# Fitting a helical minibinder to a VapC toxin

The site on this bacterial VapC family toxin, part of a type II toxin-antitoxin system, mixes nonpolar side chains with charged groups and exposed backbone. A binder has to cover the greasy parts while leaving polar groups either a partner or access to water.

Target sequence: MNVLLDTHVLLWTLADSRKLSPAAVRVYQNPGNVIYVSAASFWEIGIKISLGKLSLHTANWTGELGKELELNGIRWLPIELAHCALVATLPFHHRDPFDRLLVAQALHEGMALMTADAALAAYEIKVVW

Starting binder, 84 residues: SEEEKEEKEIKELLKEFEEVLKEAKEIAKKLSGERRKNFEKFLEFKERLVELALENGDPKIKIRQIKVYTELIRRSAEEAKKAQ

This is the structural model for those sequences.
Amino acid sequence: MNVLLDTHVLLWTLADSRKLSPAAVRVYQNPGNVIYVSAASFWEIGIKISLGKLSLHTANWTGELGKELELNGIRWLPIELAHCALVATLPFHHRDPFDRLLVAQALHEGMALMTADAALAAYEIKVVW
Amino acid sequence: SEEEKEEKEIKELLKEFEEVLKEAKEIAKKLSGERRKNFEKFLEFKERLVELALENGDPKIKIRQIKVYTELIRRSAEEAKKAQ
């Protein structure tokens, strides 16, 4: 199964205090699944740090996250024009522009979205948690 | 047997993980303020990810996850030490 992580799920692998779902961890750790991380999540994290809304344990968070992705075989998902085009047509079940882009990427790429946000199930995507 | 070999490997890897984690916690005590709090949370989460992997019945997943998080903690602790 191809699975896209939302930004909050990505952050708990770095230093977020959120509780881990055992079911989500089993999906994440199962080598039969292909895990993706979006460029949009890195951009959101960078914005939150610049606004003082997020603090991480290291200034080299991109290097450390990059190494964690590498060691876990997690794939990078860039933002494509098709993802941007799909965002423009999404209904407004959710207003957060970062979450909307992740949903558009998941829809376009045929991926499940790993998220604790049950509101995203209103989009016609497979939600894993 | 293969099962006995995997169980022995898991025990050895956990011993190394615990040693690396202990050393990282000592480095954390030398940090202050937000840096210390964030580094301690990072260590707690990596420990938690290993704990959840140990609840998995597949020894190959256990071995992989212990190795990954031991390496990540070692690297992050080295970086935190240099930043002082």
């Amino acid at each position: 199964m191809n699975v896209l992580l939302d930004t909050h799920v990505l952050l708990w692998t770095l230093a977020d205090s959120r509780k881990l779902s055992p079911a989500a961890v089993r999906v994440y750790q199962n080598p039969g699944n292909v895990i993706y991380v979006s460029a949009a999540s890195f951009w959101e994290i960078g914005i939150k740090i610049s606004l003082g809304k997020l603090s991480l344990h290291t200034a080299n968070w991109t290097g450390e996250l990059g190494k964690e992705l590498e060691l876990n075989g997690i794939r990078w998902l860039p933002i494509e024009l098709a993802h941007c085009a799909l965002v423009a047509t999404l209904p407004f079940h959710h207003r957060d522009p970062f979450d909307r882009l992740l949903v558009a990427q998941a829809l376009h790429e045929g991926m499940a979205l790993m998220t604790a946000d049950a509101a995203l199930a209103a989009y016609e995507i497979k939600v894993v948690w | 047997s293969e099962e006995e070999k995997e169980e022995k490997e898991i025990k050895e890897l956990l011993k190394e993980f615990e040693e690396v984690l202990k050393e990282a916690k000592e480095i954390a005590k030398k940090l202050s303020g937000e840096r210390r709090k964030n580094f301690e949370k990072f260590l707690e989460f990596k420990e938690r990810l290993v704990e959840l992997a140990l609840e998995n019945g597949d020894p190959k997943i256990k071995i992989r996850q212990i190795k990954v998080y031991t390496e990540l903690i070692r690297r992050s602790a080295e970086e935190a030490k240099k930043a002082q």

All structures and effects on binding below are a prediction model's presumably sensible guesses, and none was measured. Each variant was made from the parent, the best design up to that point.

## 1. K46L

Binder K46, on helix 2, formed a salt bridge with target E68 and a hydrogen bond to the target backbone at T13. Leucine was predicted to diminish binding sharply and was dropped. The variant could not be placed reliably on the target, probably because a hydrocarbon side chain can make neither polar interaction.

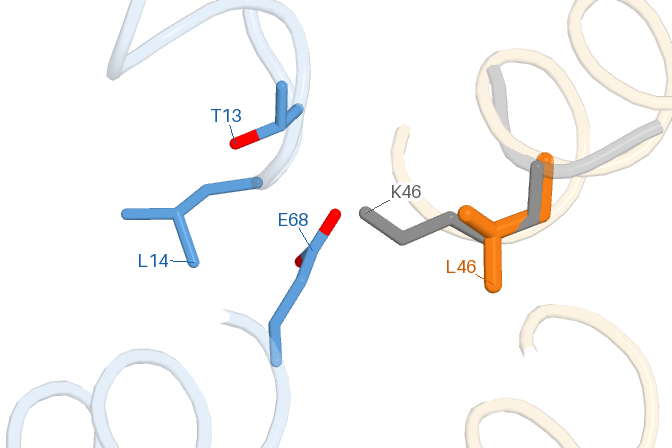
K46L laid onto the parent's pose, with the old side chain gray, the new one orange and target T13, L14 and E68 blue. Throughout, dashed lines are the polar contacts of just the one model drawn; the text counts only contacts that most of the models share.

## 2. S76Y/E79K

On binder helix 3, S76 hydrogen-bonded to target H57 and E64, while E79 bonded to target N60 and lay near the like-charged E64. The modelled interaction got much weaker, and the pair was discarded. No dependable pose emerged. Tyrosine may have crowded serine's niche, but either edit could have been responsible.

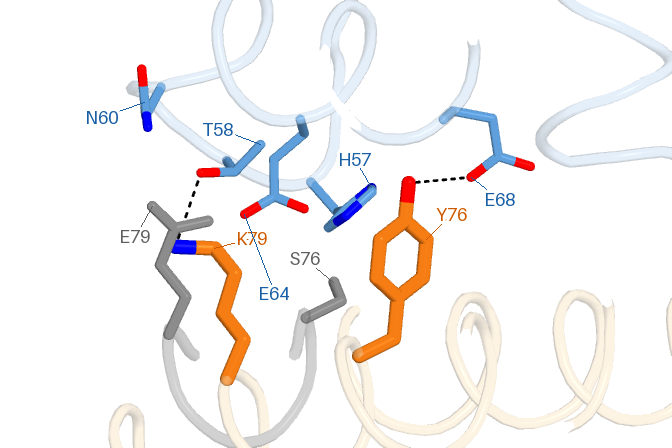
S76Y/E79K with target H57, T58, N60, E64 and E68.

## 3. F45L/A53L

On binder helix 2, F45 rested against target A15, D16 and S17, and A53 grazed target Q29. Predicted binding was essentially unchanged, so the parent stayed. L45 met target T13, L14 and S17, and L53 reached Q29. Binder Q65 lost its hold on Q29, however, suggesting an even trade.

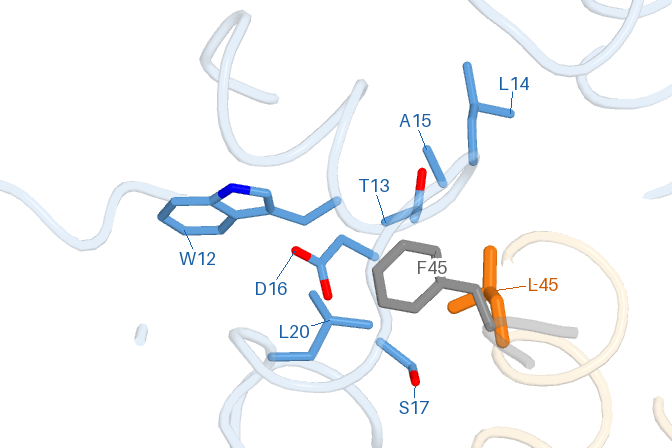
F45L with target W12 through S17 and L20.

## 4. V68I

Binder V68, on helix 3, leaned on target L71. Isoleucine was predicted to improve binding and was carried forward. It touched both L71 and N72 of the target, although binder Q65 and Y69 lost hydrogen bonds. The extra methyl group may have improved the fit in this parent.

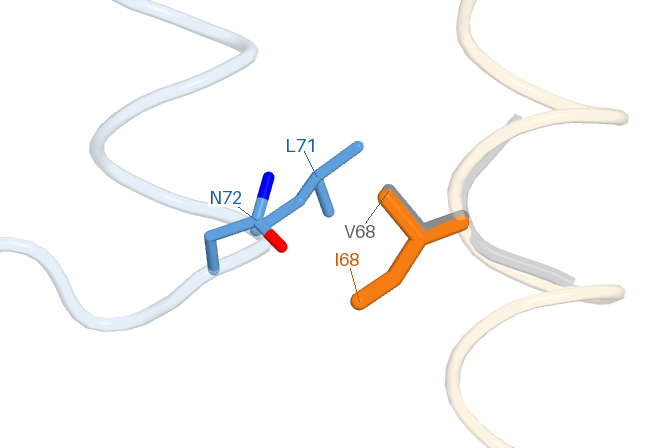
V68I beside target L71 and N72.

## 5. L52R/E79Q

Binder L52, on helix 2, contacted target V25, while E79 now only skirted target N60 and E64. This variant was expected to be a far weaker binder and was not kept. R52 lay against target P22 and V25, and Q79 stayed peripheral. Placing a charge on a nonpolar patch was a plausible cause, though the edits were not separated.

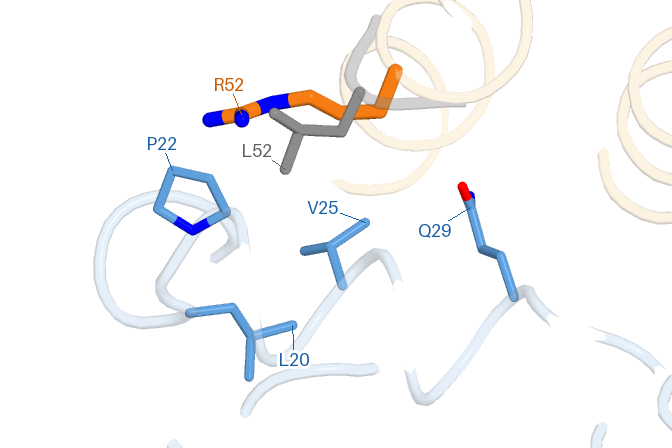
L52R with target L20, P22, V25 and Q29.

## 6. F45A

In the current parent, binder F45 touched target T13 and L20. Alanine was predicted to boost binding and was retained. A45 sat against target L14 and A15, binder L49 reached target T13, and binder N38 shifted its backbone partner from target S55 to L56. Removing the ring perhaps let helix 2 settle more comfortably than a bulky side chain allowed.

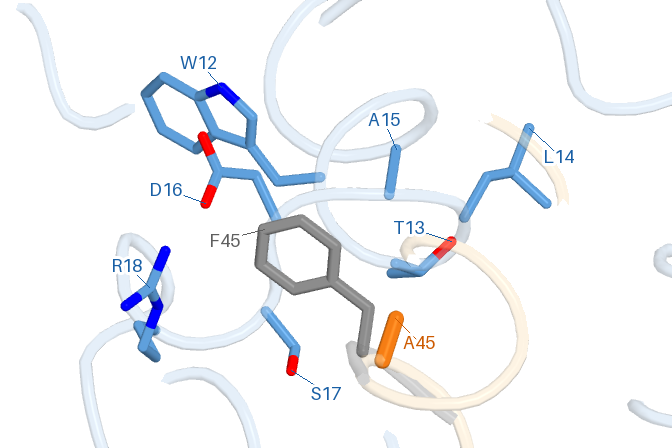
F45A with target W12 through R18.

## 7. K41R

Binder K41, on helix 2, lay against target A15. With arginine, the modelled interaction held steady, and lysine stayed. R41 touched the same alanine, which presumably had little reason to favor one long, positive side chain over another.

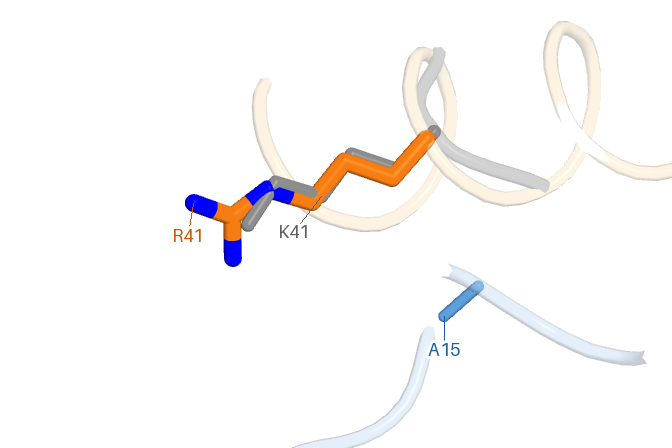
K41R beside target A15.

## 8. E79H

Binder E79 sat close to another acid, target E64. Histidine left predicted binding about level and was not adopted. It replaced the like-charge pairing with a hydrogen bond to E64, but a bond at the interface's edge may be worth little when water competes for it.

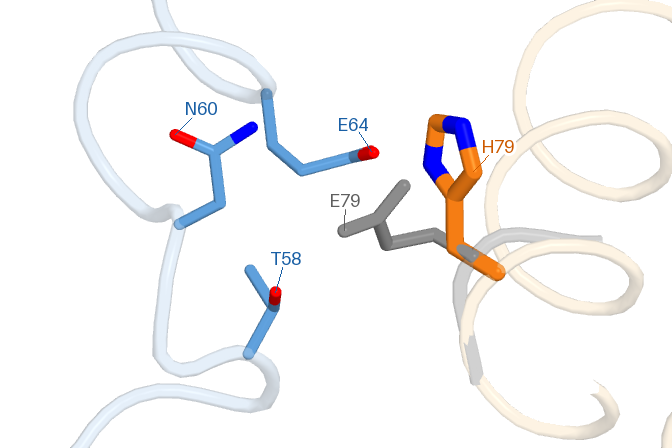
E79H with target T58, N60 and E64.

## 9. L52F

Binder L52 covered target P22 and V25. The modelled interaction got stronger with phenylalanine, which joined the parent. The ring kept those contacts and extended to target R26, while binder Y69 gained a hydrogen bond to target N72. A broader nonpolar face probably covered this patch more fully.

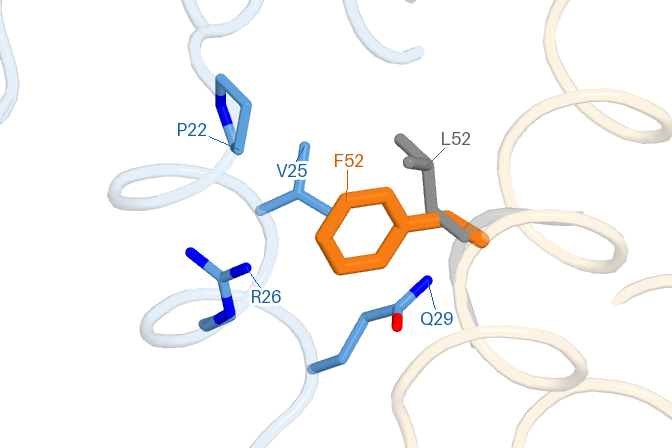
L52F with target P22, V25, R26 and Q29.

## 10. F52K/I68T

Binder F52 spanned target P22, V25 and R26, and I68 touched target L71 and N72. The pair was predicted to impair binding severely and was rejected. K52 retained only V25 and T68 only L71, and binder E44 lost its salt bridge to target R18. Both edits put polar groups against nonpolar surface, a likely cost that could not be apportioned between them.

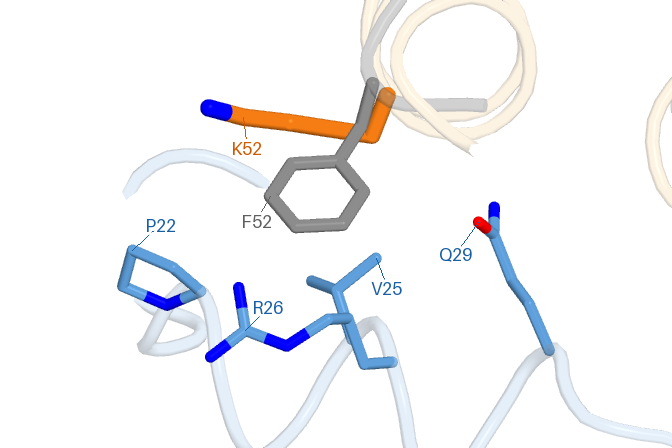
F52K with target P22, V25, R26 and Q29.

## 11. R48Y/E71R

Binder R48, on helix 2, lay along target R18, and binder E71, on helix 3, touched target L71. The variant was expected to be a stronger binder, and both edits were kept. Y48 contacted target S17 and R18, and binder E51 gained a salt bridge to R18. R71 still touched L71 but approached the like-charged target K67. Removing a positive charge beside R18 may have helped, though neither edit was tested alone.

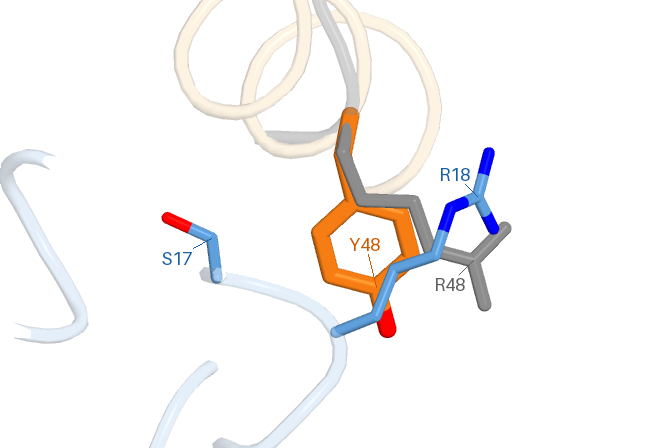
R48Y beside target S17 and R18.

## 12. R71I

Binder R71 touched target L71, with its charge near target K67. Isoleucine made no appreciable difference to predicted binding, so arginine remained. I71 kept the leucine contact without the charge, suggesting that any repulsion had mattered little.

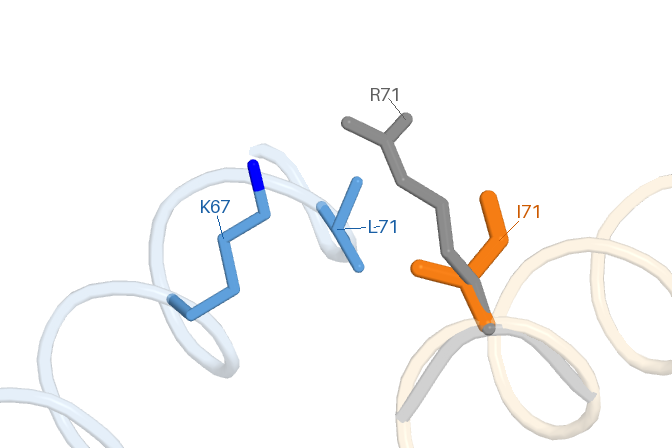
R71I beside target K67 and L71.

## 13. I68V

Binder I68, which contacted target L71 and N72, was returned to valine. Binding was predicted to stay about the same, and the parent kept isoleucine. V68 touched only L71. The earlier advantage of the extra methyl group apparently depended on the surrounding design, in a way the contacts did not explain.

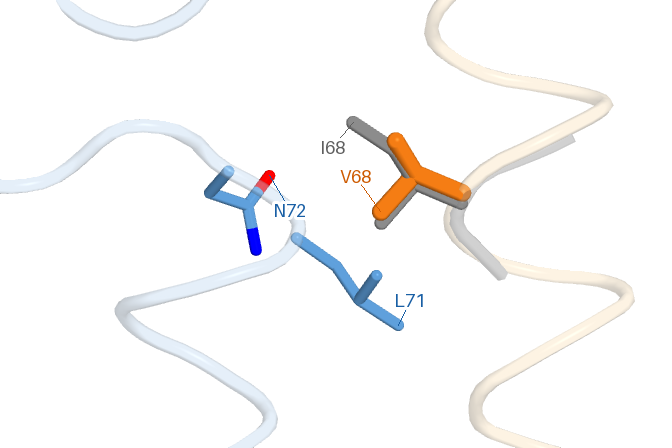
I68V beside target L71 and N72.

## 14. F39H

Binder F39, on helix 2, rested on target loop residue H57. Histidine was expected to bind comparably and was not carried forward. It kept that contact and added a hydrogen bond to the H57 backbone, a gain possibly offset by the lost bond between binder S76 and target E64.

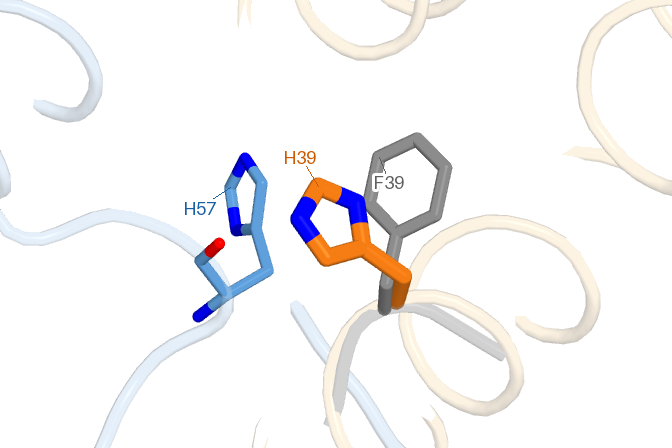
F39H beside target H57.

## 15. Y48N

Binder Y48 lay across target S17 and R18. Asparagine was predicted to diminish binding greatly and was discarded. N48 merely brushed target A15, and binder K46 switched its backbone partner from target T13 to L14. The short side chain probably could not span a gap that both arginine and tyrosine had bridged.

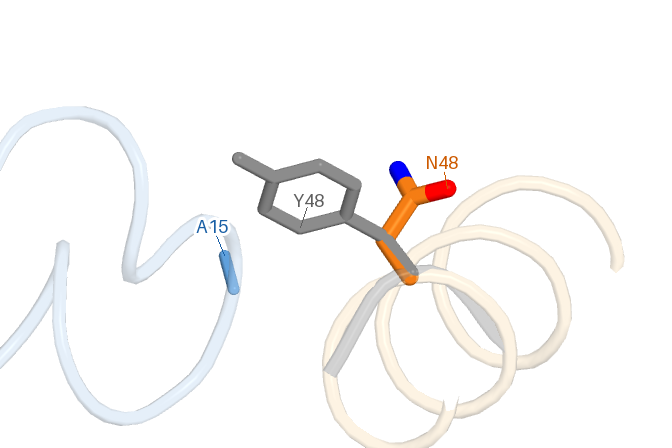
Y48N near target A15, with the parent laid onto the variant's pose.

## 16. I61M

Binder I61, on helix 3, touched target loop residue P31. The modelled interaction was much the same with methionine, so isoleucine stayed. M61 met target Q29 and N30 instead, apparently exchanging one modest patch for another.

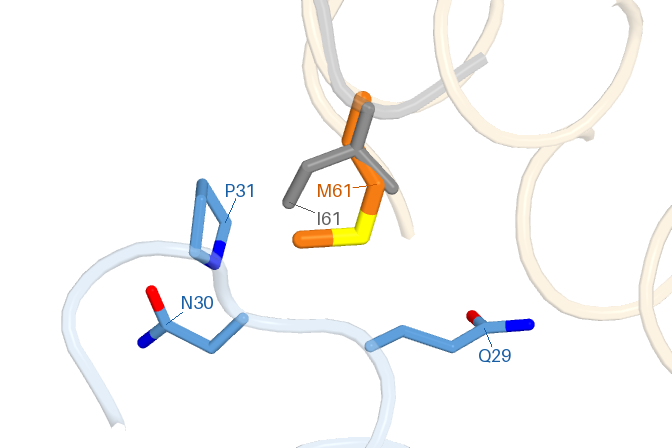
I61M with target Q29, N30 and P31.

## 17. L49F

Binder L49, on helix 2, touched target S17 and hydrogen-bonded through its backbone to target Q29. Phenylalanine left predicted binding roughly unchanged and was not adopted. It preserved both interactions and also reached target T13, L20, V25 and Y28. The contacts did not explain why this wider coverage brought no benefit.

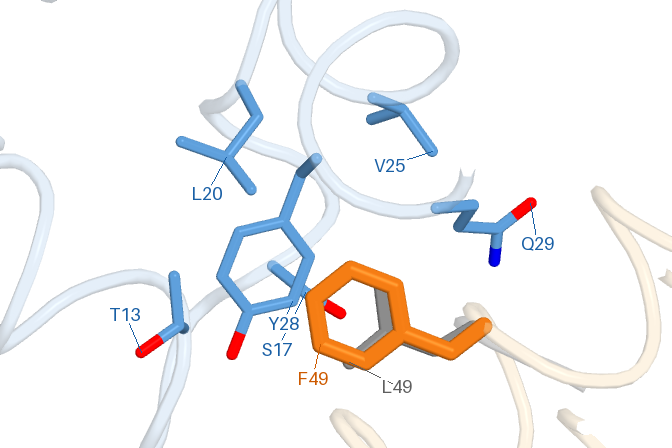
L49F with target T13, S17, L20, V25, Y28 and Q29.

## The resulting design and what the predictions favored

The best design was variant 11, carrying F45A/R48Y/L52F/V68I/E71R. It was expected to be a far stronger binder than the starting design, and its interface was modelled with confidence.

Final sequence: SEEEKEEKEIKELLKEFEEVLKEAKEIAKKLSGERRKNFEKFLEAKEYLVEFALENGDPKIKIRQIKIYTRLIRRSAEEAKKAQ

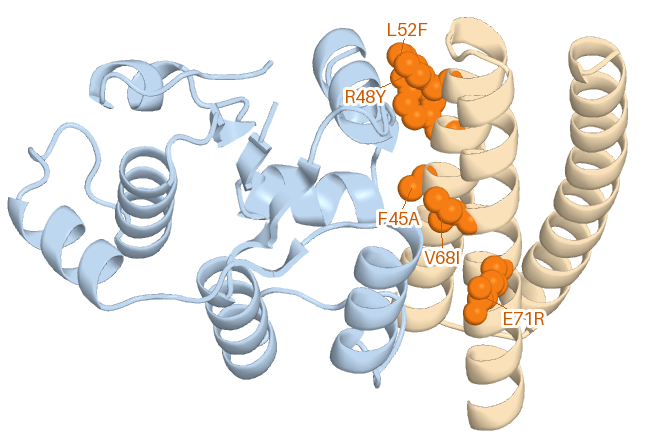
The final complex, with the target pale blue, the binder pale orange and side chains that differ from the start as orange spheres.

On binder helix 2, the predictions favored a small residue at 45 against target A15, a tyrosine at 48 reaching target S17 and R18, and a nonpolar ring at 52 over target P22, V25 and R26. Lysine at 46 appeared to anchor the helix to target E68 and the T13 backbone. Around these, binder N38, F39 and F42 held target H57, while binder E44 and E51 paired with target R18.

On helix 3, the favored design set nonpolar I68 and L72 against target L71, with hydrogen bonds from binder Q65, Y69 and S76 to target Q29, N72 and E64, respectively. Binder positions 39, 41, 49, 61, 71 and 79 tolerated the single edits tried, and valine served at 68 in the final background.

The predictions argued against leucine at binder position 46 and a short polar residue at 48. On the less certain evidence of paired edits, they also disfavored positive charge at 52, a polar residue at 68, and bulk at 76 combined with lysine at 79.